# Substitutions at a nanobody–profilin interface

The target is profilin from a jawed vertebrate, a small actin-binding protein. The site comprises helices near its two termini and the adjoining loop residues.

Target sequence: MAGWNAYIDNLMADGTCQDAAIVGYKDSPSVWAAVPGKTFVNITPAEVAVLVGKDRSSFFVNGLTLGGQKCSVIRDSLLQDGEFTMDLRTKSTGGAPTFNITVTMTAKTLVLLMGKEGVHGGMINKKCYEMASHLRRSQY

Starting nanobody sequence: QVQLQESGGGLVQAGGSLRLSCAVSGIIASIITVYWYRQAPGKQRELVAIITDDGRTNYADSAKGRFTISRDNTKNTVYLQMDNLKPEDTAVYYCNAKFFTLRYWGQGTQVTVSS

Predicted structure:
């Protein structure tokens, strides 16, 4: 628990992101660490089941939620070896800005990262991918 | 909180040896890049040795052949073995870790080499 907060701190440190989380997806899914008071801290086991589930097509039509935030799925390679990434964008209401999200999968965790307004999805993807790679080298 | 704690400094005669330790805590995965720096009185802090997260090492010219950096992943500890010490090695030695984006510093350990 305490050791996972350092990962959130590092993901958030350069100021490009507004939210981050480390989520356990095996057995009893739960949020291991997240930015307090933001969106990803509220991710539910049902939302995790959608992310890691076998149905890889319905969420392109229906979207999904993360901590209750409605999102469109832009690209899904979450279960694909050598990739393990999924790119999403928040859905806007009333002309509000949208934000890019990447989810990555490791042996034991999902790493989620949401960019600030105007931050390119490619940057969020690269950053999230690099953290996941670090975790996989460390058997997580 | 990520913490680095140096130990193993002290007073030693020229030609002697010391082993410094840098214990890393507050992270789950301990395989990170660690640097040893030193700072003598009135001088700028200088790099001494590096061990990368994949285990590669690099040394400043002043340390080559005399100092060895190593890692014990089971103890989350990085070591600096210092042999054939010289008075000019007298300094406060600091470990520094780069973990992804952020750098963390220890508080330092004094090494004093008498002639």
């Amino acid at each position: 628990m305490a050791g996972w907060n350092a990962y959130i701190d590092n993901l958030m440190a350069d100021g490009t992101c507004q939210d981050a989380a480390i989520v356990g997806y095996k057995d009893s899914p739960s949020v291991w660490a997240a930015v307090p008071g933001k969106t990803f801290v509220n991710i539910t086991p049902a939302e995790v089941a959608v992310l890691v589930g076998k149905d890889r097509s319905s969420f392109f039509v229906n979207g999904l939620t993360l901590g209750g935030q409605k999102c469109s799925v832009i690209r899904d390679s979450l279960l694909q070896d050598g990739e393990f990434t999924m790119d999403l964008r928040t859905k806007s209401t009333g002309g509000a800005p949208t934000f890019n999200i990447t989810v990555t999968m490791t042996a034991k965790t999902l790493v989620l990262l949401m960019g600030k307004e105007g931050v390119h999805g490619g940057m969020i993807n690269k950053k999230c991918y690099e953290m996941a790679s670090h975790l996989r080298r460390s058997q997580y | 909180q990520v913490q680095l704690q140096e130990s193993g400094g002290g007073l030693v005669q020229a030609g002697g040896s010391l082993r410094l330790s840098c214990a890393v805590s507050g992270i789950i995965a301990s395989i990170i890049t660690v640097y040893w720096y030193r700072q003598a009185p009135g001088k700028q802090r200088e790099l001494v040795a590096i061990i990368t997260d994949d285990g590669r090492t690099n040394y400043a010219d002043s340390a080559k052949g005399r100092f060895t950096i190593s890692r014990d992943n089971t103890k989350n500890t990085v070591y600096l073995q210092m042999d054939n010490l010289k008075p000019e090695d007298t300094a406060v030695y600091y470990c520094n870790a780069k973990f992804f984006t952020l750098r963390y510093w220890g508080q330092g350990t004094q090494v004093t080499v008498s002639s």

All structures and binding effects described here are computed, not measured. Numbering is sequential along each chain and follows no antibody scheme. Substituted residues always belong to the binder, and their contact partners to the target. Each round modifies, and is compared with, the template, meaning the best design so far.

## CDR2 and CDR3 against the helices

Round 1 substitutes D to Q at position 53 and F to A at position 99. D53 forms a salt bridge with R137, while F99 rests against A6, Y7, N10 and H134. The pair is predicted to stabilize the complex and enters the template.

Q53 hydrogen-bonds to H134 and S138, and A99 keeps the Y7 contact while gaining a backbone hydrogen bond with H134. Binder I27, S30 and I31 gain contacts, whereas binder A29 and T101 lose some. Removing the ring may let CDR1 settle differently, but neither substitution is tested alone.

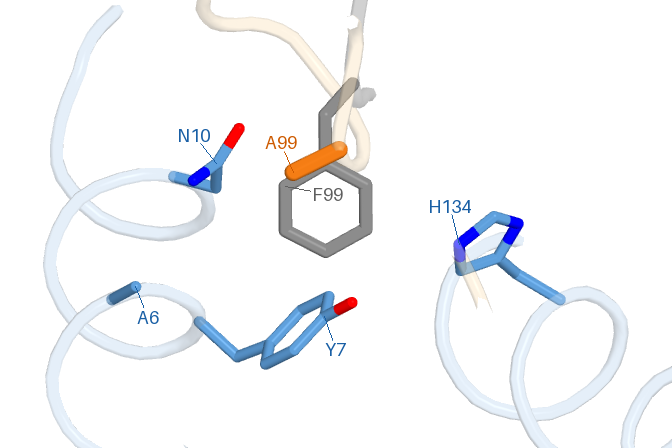
F to A at position 99 beside target A6, Y7, N10 and H134, with the old side chain gray, the new one orange and target residues blue. The close-ups each come from a single predicted structure, whose polar contacts are dashed; the discussion ignores those that don't recur across predictions.

## CDR1 and CDR3 around target Y7 and N10

Round 2 substitutes I to K at position 31, T to V at 101 and L to S at 102. I31 lies against W4, Y7, S138 and Y140, T101 hydrogen-bonds to N10, and L102 covers D9, N10 and A13. The calculation strongly disfavors the variant and finds no reliable binding geometry. A charge among aromatic rings and the loss of leucine packing are plausible costs.

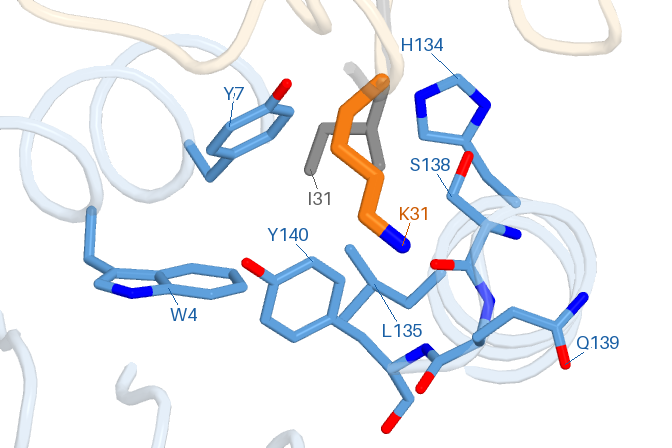
I to K at position 31, overlaid on the template's pose near target W4, Y7 and Y140.

Round 3 pairs I to Y at position 31 with T to V at 101, again replacing residues that meet the aromatic patch and N10. It is predicted to diminish binding greatly, leaving the binder's placement uncertain. Tyrosine may be too bulky, and valine lacks threonine's hydrogen-bonding hydroxyl.

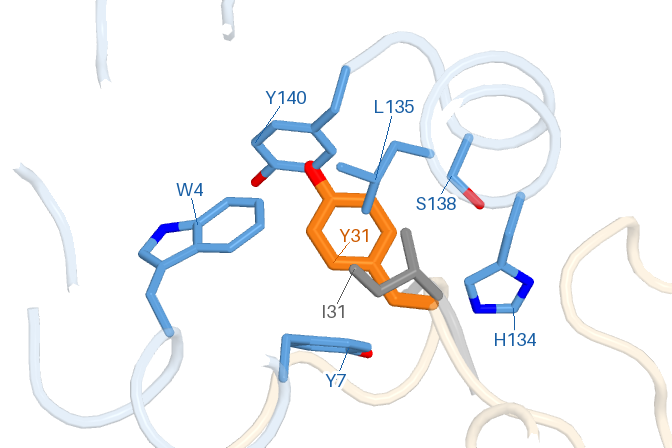
I to Y at position 31, overlaid on the template's pose near target W4, Y7 and H134.

Round 4 substitutes I to V at position 28 and T to A at 33. I28 contacts G3, W4, Y7 and Y140, while T33 has no steady partner. The pair is strongly disfavored by the calculation. No dependable pose emerges, so contacts cannot explain the cost of such small changes.

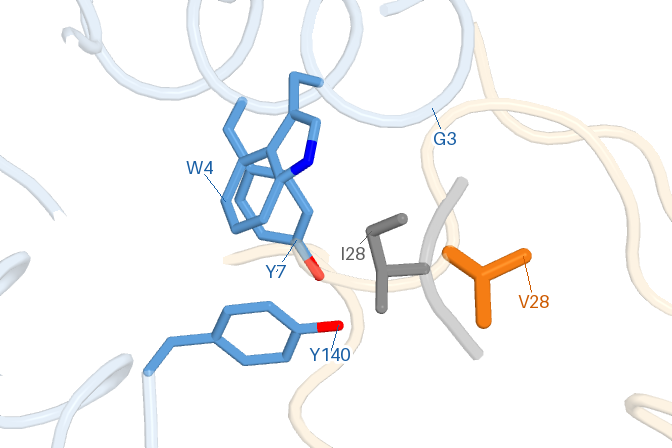
I to V at position 28, overlaid on the template's pose near target G3, W4, Y7 and Y140.

Round 5 substitutes S to T at position 30 and F to Y at 100. S30 has a backbone hydrogen bond with S138, and F100 nestles among N10, K127, E130, M131 and H134. The changes are predicted to destabilize the complex.

T30 keeps its bond, and Y100 gains one to E130 but loses K127. Binder I31 also loses its backbone bond with H134. The added polar contact may not repay the disturbed fit.

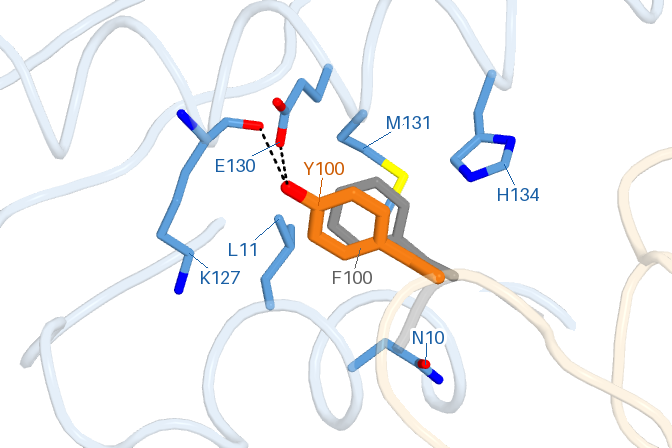
F to Y at position 100 among target N10, K127, E130, M131 and H134.

Round 6 substitutes I to F at position 31, F to S at 100 and L to N at 102. The original residues contact the aromatic patch, the M131 region and the A13 region, respectively. Predicted binding diminishes sharply, and no pose is well defined. Stripping nonpolar surface from CDR3 probably contributes.

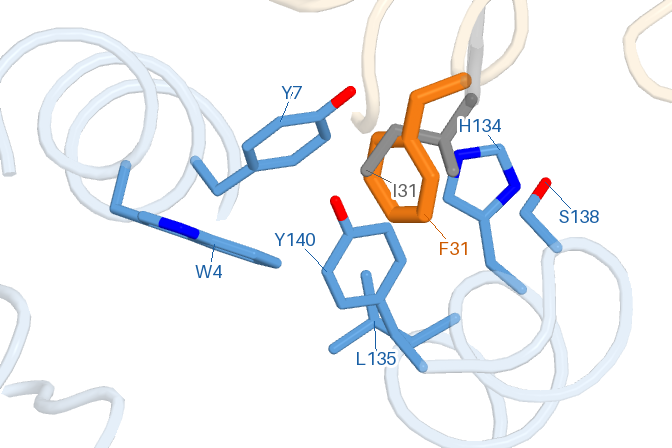
I to F at position 31, overlaid on the template's pose near target W4, Y7 and Y140.

## The margins at target G3 and R137

Round 7 substitutes I to V at position 28, D to E at 54 and T to A at 101. I28 touches G3 and the aromatic patch, D54 has no steady contact, and T101 bonds to N10. The combination is predicted to boost binding and becomes the template.

V28 gains a backbone-to-backbone hydrogen bond with G3, and A101 retains a backbone bond with N10. E54 forms a salt bridge with R137, probably through its longer reach, although the credit cannot be divided. Evidently valine is acceptable at 28, and the hydroxyl at 101 is dispensable here.

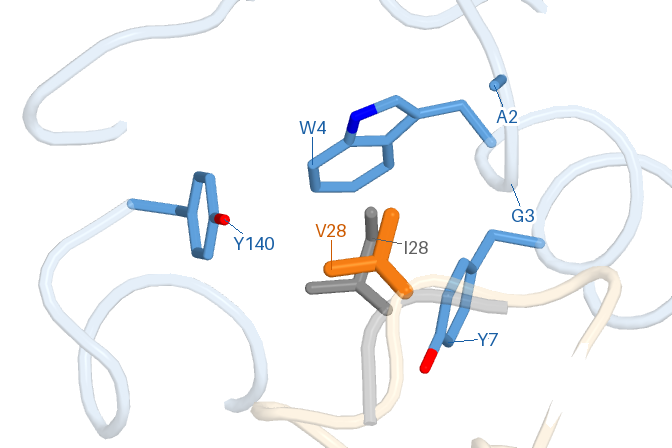
I to V at position 28 beside target G3, W4, Y7 and Y140.

## CDR1 and its neighboring loops across the site

Round 8 substitutes S to P at position 30, T to A at 33 and R to S at 56. Only S30 has a steady contact, its backbone bond with S138. The calculation strongly disfavors the set and cannot place it reliably. Proline restricts the backbone and lacks an amide hydrogen, which may matter in this loop sequence.

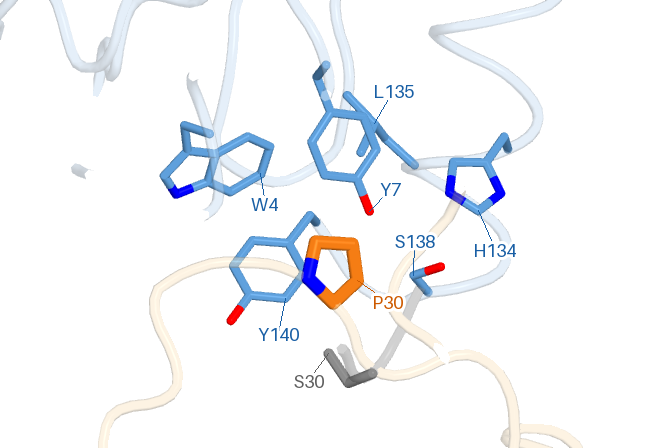
S to P at position 30 near target H134, S138 and Y140.

Round 9 combines S to P at position 30, I to P at 31 and R to S at 56. S30 bonds to S138, I31 meets the aromatic patch and H134, and R56 has no steady partner. The set is predicted to destabilize the complex greatly.

The binder shifts, with P30 only grazing S138 and Y140 and P31 making no lasting contact. Binder V28 and Q53 lose hydrogen bonds, suggesting that the disturbance spreads.

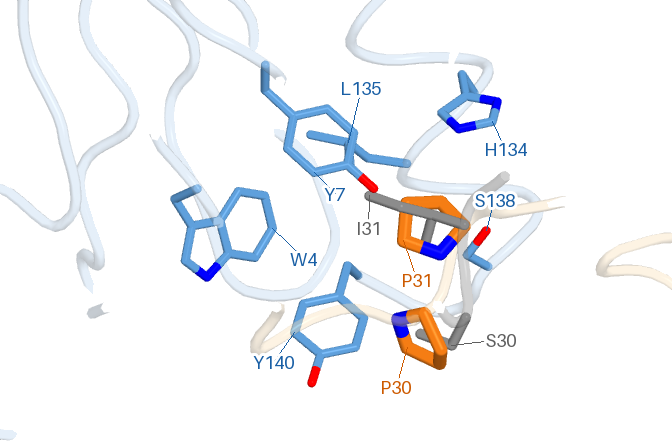
I to P at position 31 and S to P at 30 near target W4, Y7, S138 and Y140.

Round 10 substitutes V to S at position 28, A to H at 101 and Y to I at 104. V28 sits against G3, W4 and Y140, while the other two hydrogen-bond to N10. Computed binding is much diminished, with no trustworthy pose. Lost nonpolar packing at 28 or the missing tyrosine hydroxyl could be responsible.

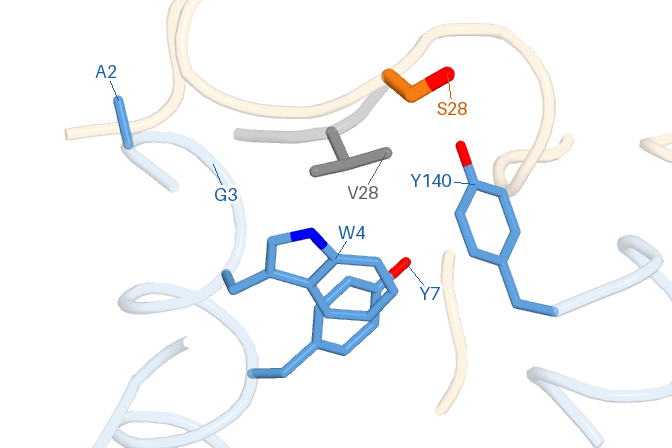
V to S at position 28 beside target G3, W4 and Y140.

Round 11 substitutes S to P at position 30, the partner of S138, and T to A at the noncontacting position 33. The pair is strongly disfavored by the calculation, and its placement is unresolved. The penalty in round 8 therefore does not require the change at 56.

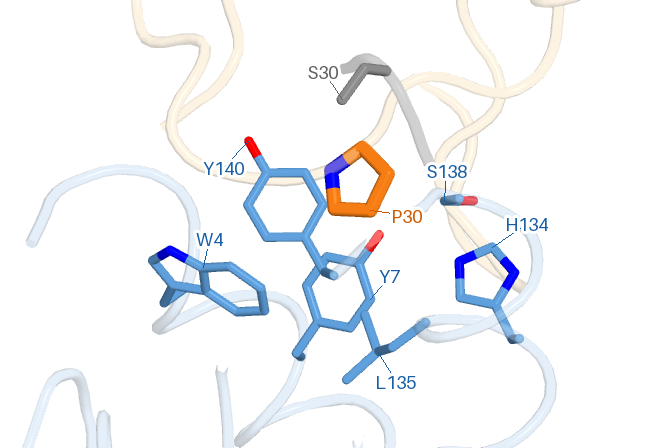
S to P at position 30 near target Y7, H134 and S138.

Round 12 substitutes G to L at position 26, I to P at 27 and F to Y at 100. G26 brushes G3 and A6, I27 contacts A6 and Y7, and F100 spans both helices. The complex is predicted to be greatly destabilized and has no clear geometry. CDR1 may lose needed flexibility, and tyrosine at 100 also featured in the setback of round 5.

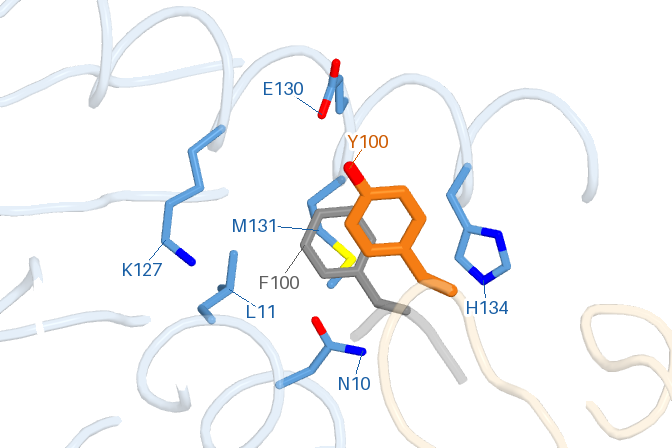
F to Y at position 100 near target N10, E130 and M131.

Round 13 substitutes I to E at position 27, S to R at 30 and I to A at 31. The isoleucines contact A6 and the aromatic patch, and S30 bonds to S138. The calculation strongly disfavors the result.

E27 moves to W4 and Y140, R30 scarcely reaches S138, and A31 makes only backbone bonds. Binder V28 loses its backbone bonds, so reduced nonpolar packing may unseat the loop.

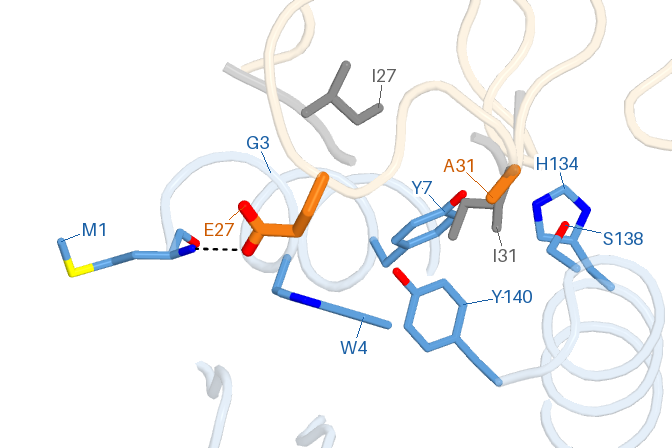
I to A at position 31 and I to E at 27 near target W4, Y7 and Y140.

Round 14 substitutes S to G at position 30 and Q to D at 53. Both original residues bond to S138, and Q53 also to H134. The pair is predicted to diminish binding greatly.

In a shifted pose, D53 bonds to H134 and restores its salt bridge with R137, but G30 disengages and binder I31 and A99 lose aromatic contacts. The charge pair apparently cannot offset these losses.

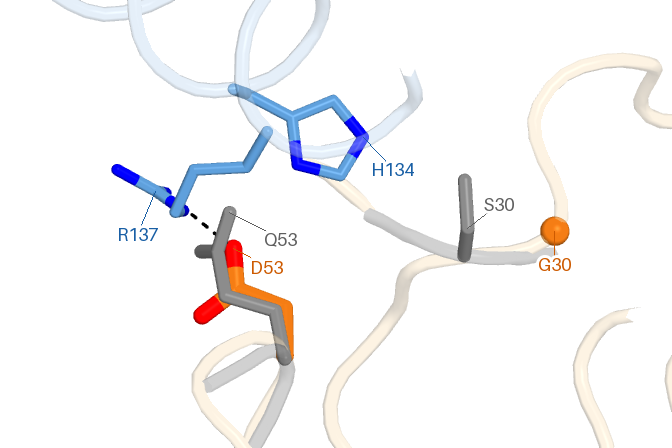
Q to D at position 53 and S to G at 30, with the old binder overlaid on the new pose near target H134 and R137.

Round 15 substitutes I to V at position 31, E to I at 54 and Y to F at 104. These residues engage the aromatic patch, R137 and N10, respectively. The variant is heavily disfavored by the calculation and lacks a credible pose. Removing both the carboxylate and the hydroxyl probably costs polar anchoring.

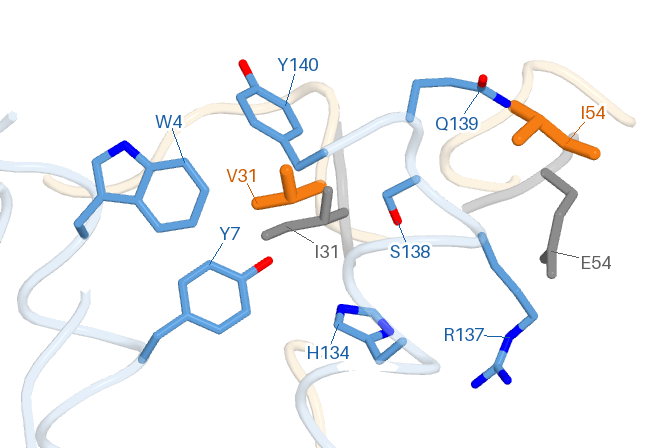
I to V at position 31 and E to I at 54 near target W4, Y7 and R137.

Round 16 substitutes S to P at position 30, I to P at 31 and T to A at 33. S30 bonds to S138, I31 meets the aromatic patch and H134, and T33 has no steady partner. The set is predicted to stabilize the complex and becomes the template.

The prolines touch the target only lightly, and A33 makes no steady contact. Binder V28 trades its backbone bonds for packing against Y7, A29 gains a backbone bond with Y7, I32 reaches H134, and I27 leaves A6.

This variant differs from round 11 only by proline at 31, and from round 9 by having alanine at 33 and retaining arginine at 56. The substitutions thus appear interdependent, perhaps reshaping CDR1 together.

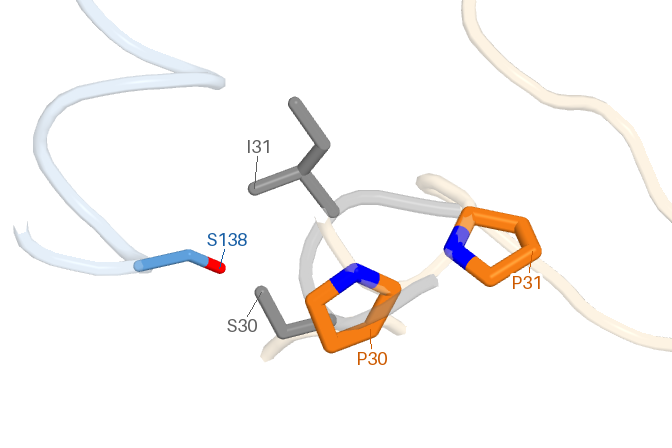
I to P at position 31 and S to P at 30, with the old binder overlaid on the new pose near target S138.

## Along the N-terminal helix

Round 17 substitutes V to Y at position 28, A to L at 101 and L to Q at 102. V28 contacts G3 and the aromatic patch, A101 bonds to N10, and L102 covers D9, N10 and A13. The changes are predicted to diminish binding.

Y28 exchanges packing against Y7 for a backbone bond, L101 reaches D14, Q102 loses D9, and binder F100 loses H134. The added bulk may displace existing contacts.

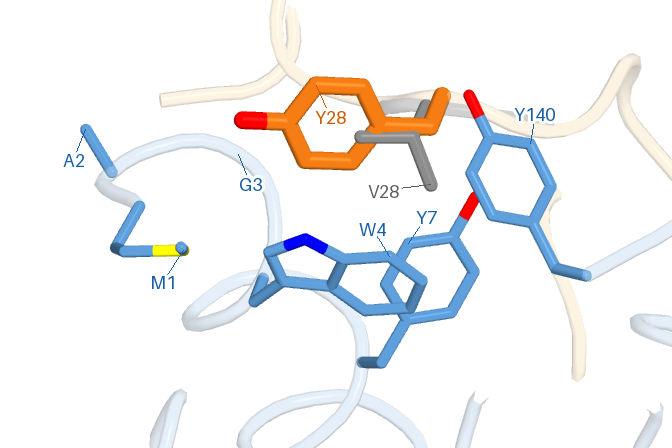
V to Y at position 28 beside target G3, W4, Y7 and Y140.

## The whole interface

The best design is that of round 16, which carries forward the substitutions of rounds 1 and 7. The calculation strongly favors it over the start and models its interface with confidence.

Final sequence: QVQLQESGGGLVQAGGSLRLSCAVSGIVAPPIAVYWYRQAPGKQRELVAIITQEGRTNYADSAKGRFTISRDNTKNTVYLQMDNLKPEDTAVYYCNAKAFALRYWGQGTQVTVSS

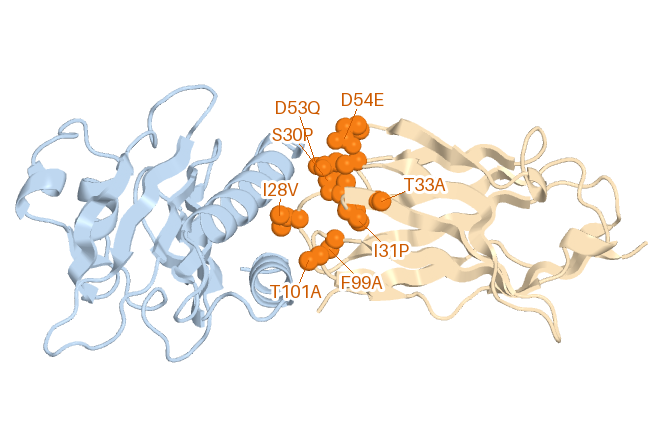
The final complex, with the target pale blue, the binder pale orange and side chains that differ from the start as orange spheres.

The predictions favor a binder with compact nonpolar residues, I27 and V28, against the target's W4, Y7 and Y140 patch, and I32 against H134. In CDR3, they favor F100 across the helices, L102 over D9 and A13, and small residues at 99 and 101, with backbone bonds and the Y104 hydroxyl holding target N10. In CDR2, they favor the long polar side chains of Q53 and E54 facing target H134, R137 and S138.

Prolines at binder positions 30 and 31 are favored only together and with alanine at 33. The predictions argue against partial versions of that trio, charged or aromatic residues at 31, and polar replacements at 27, 28, 100 or 102. Because every round combines substitutions, these preferences are firmer for the combinations than for any single position.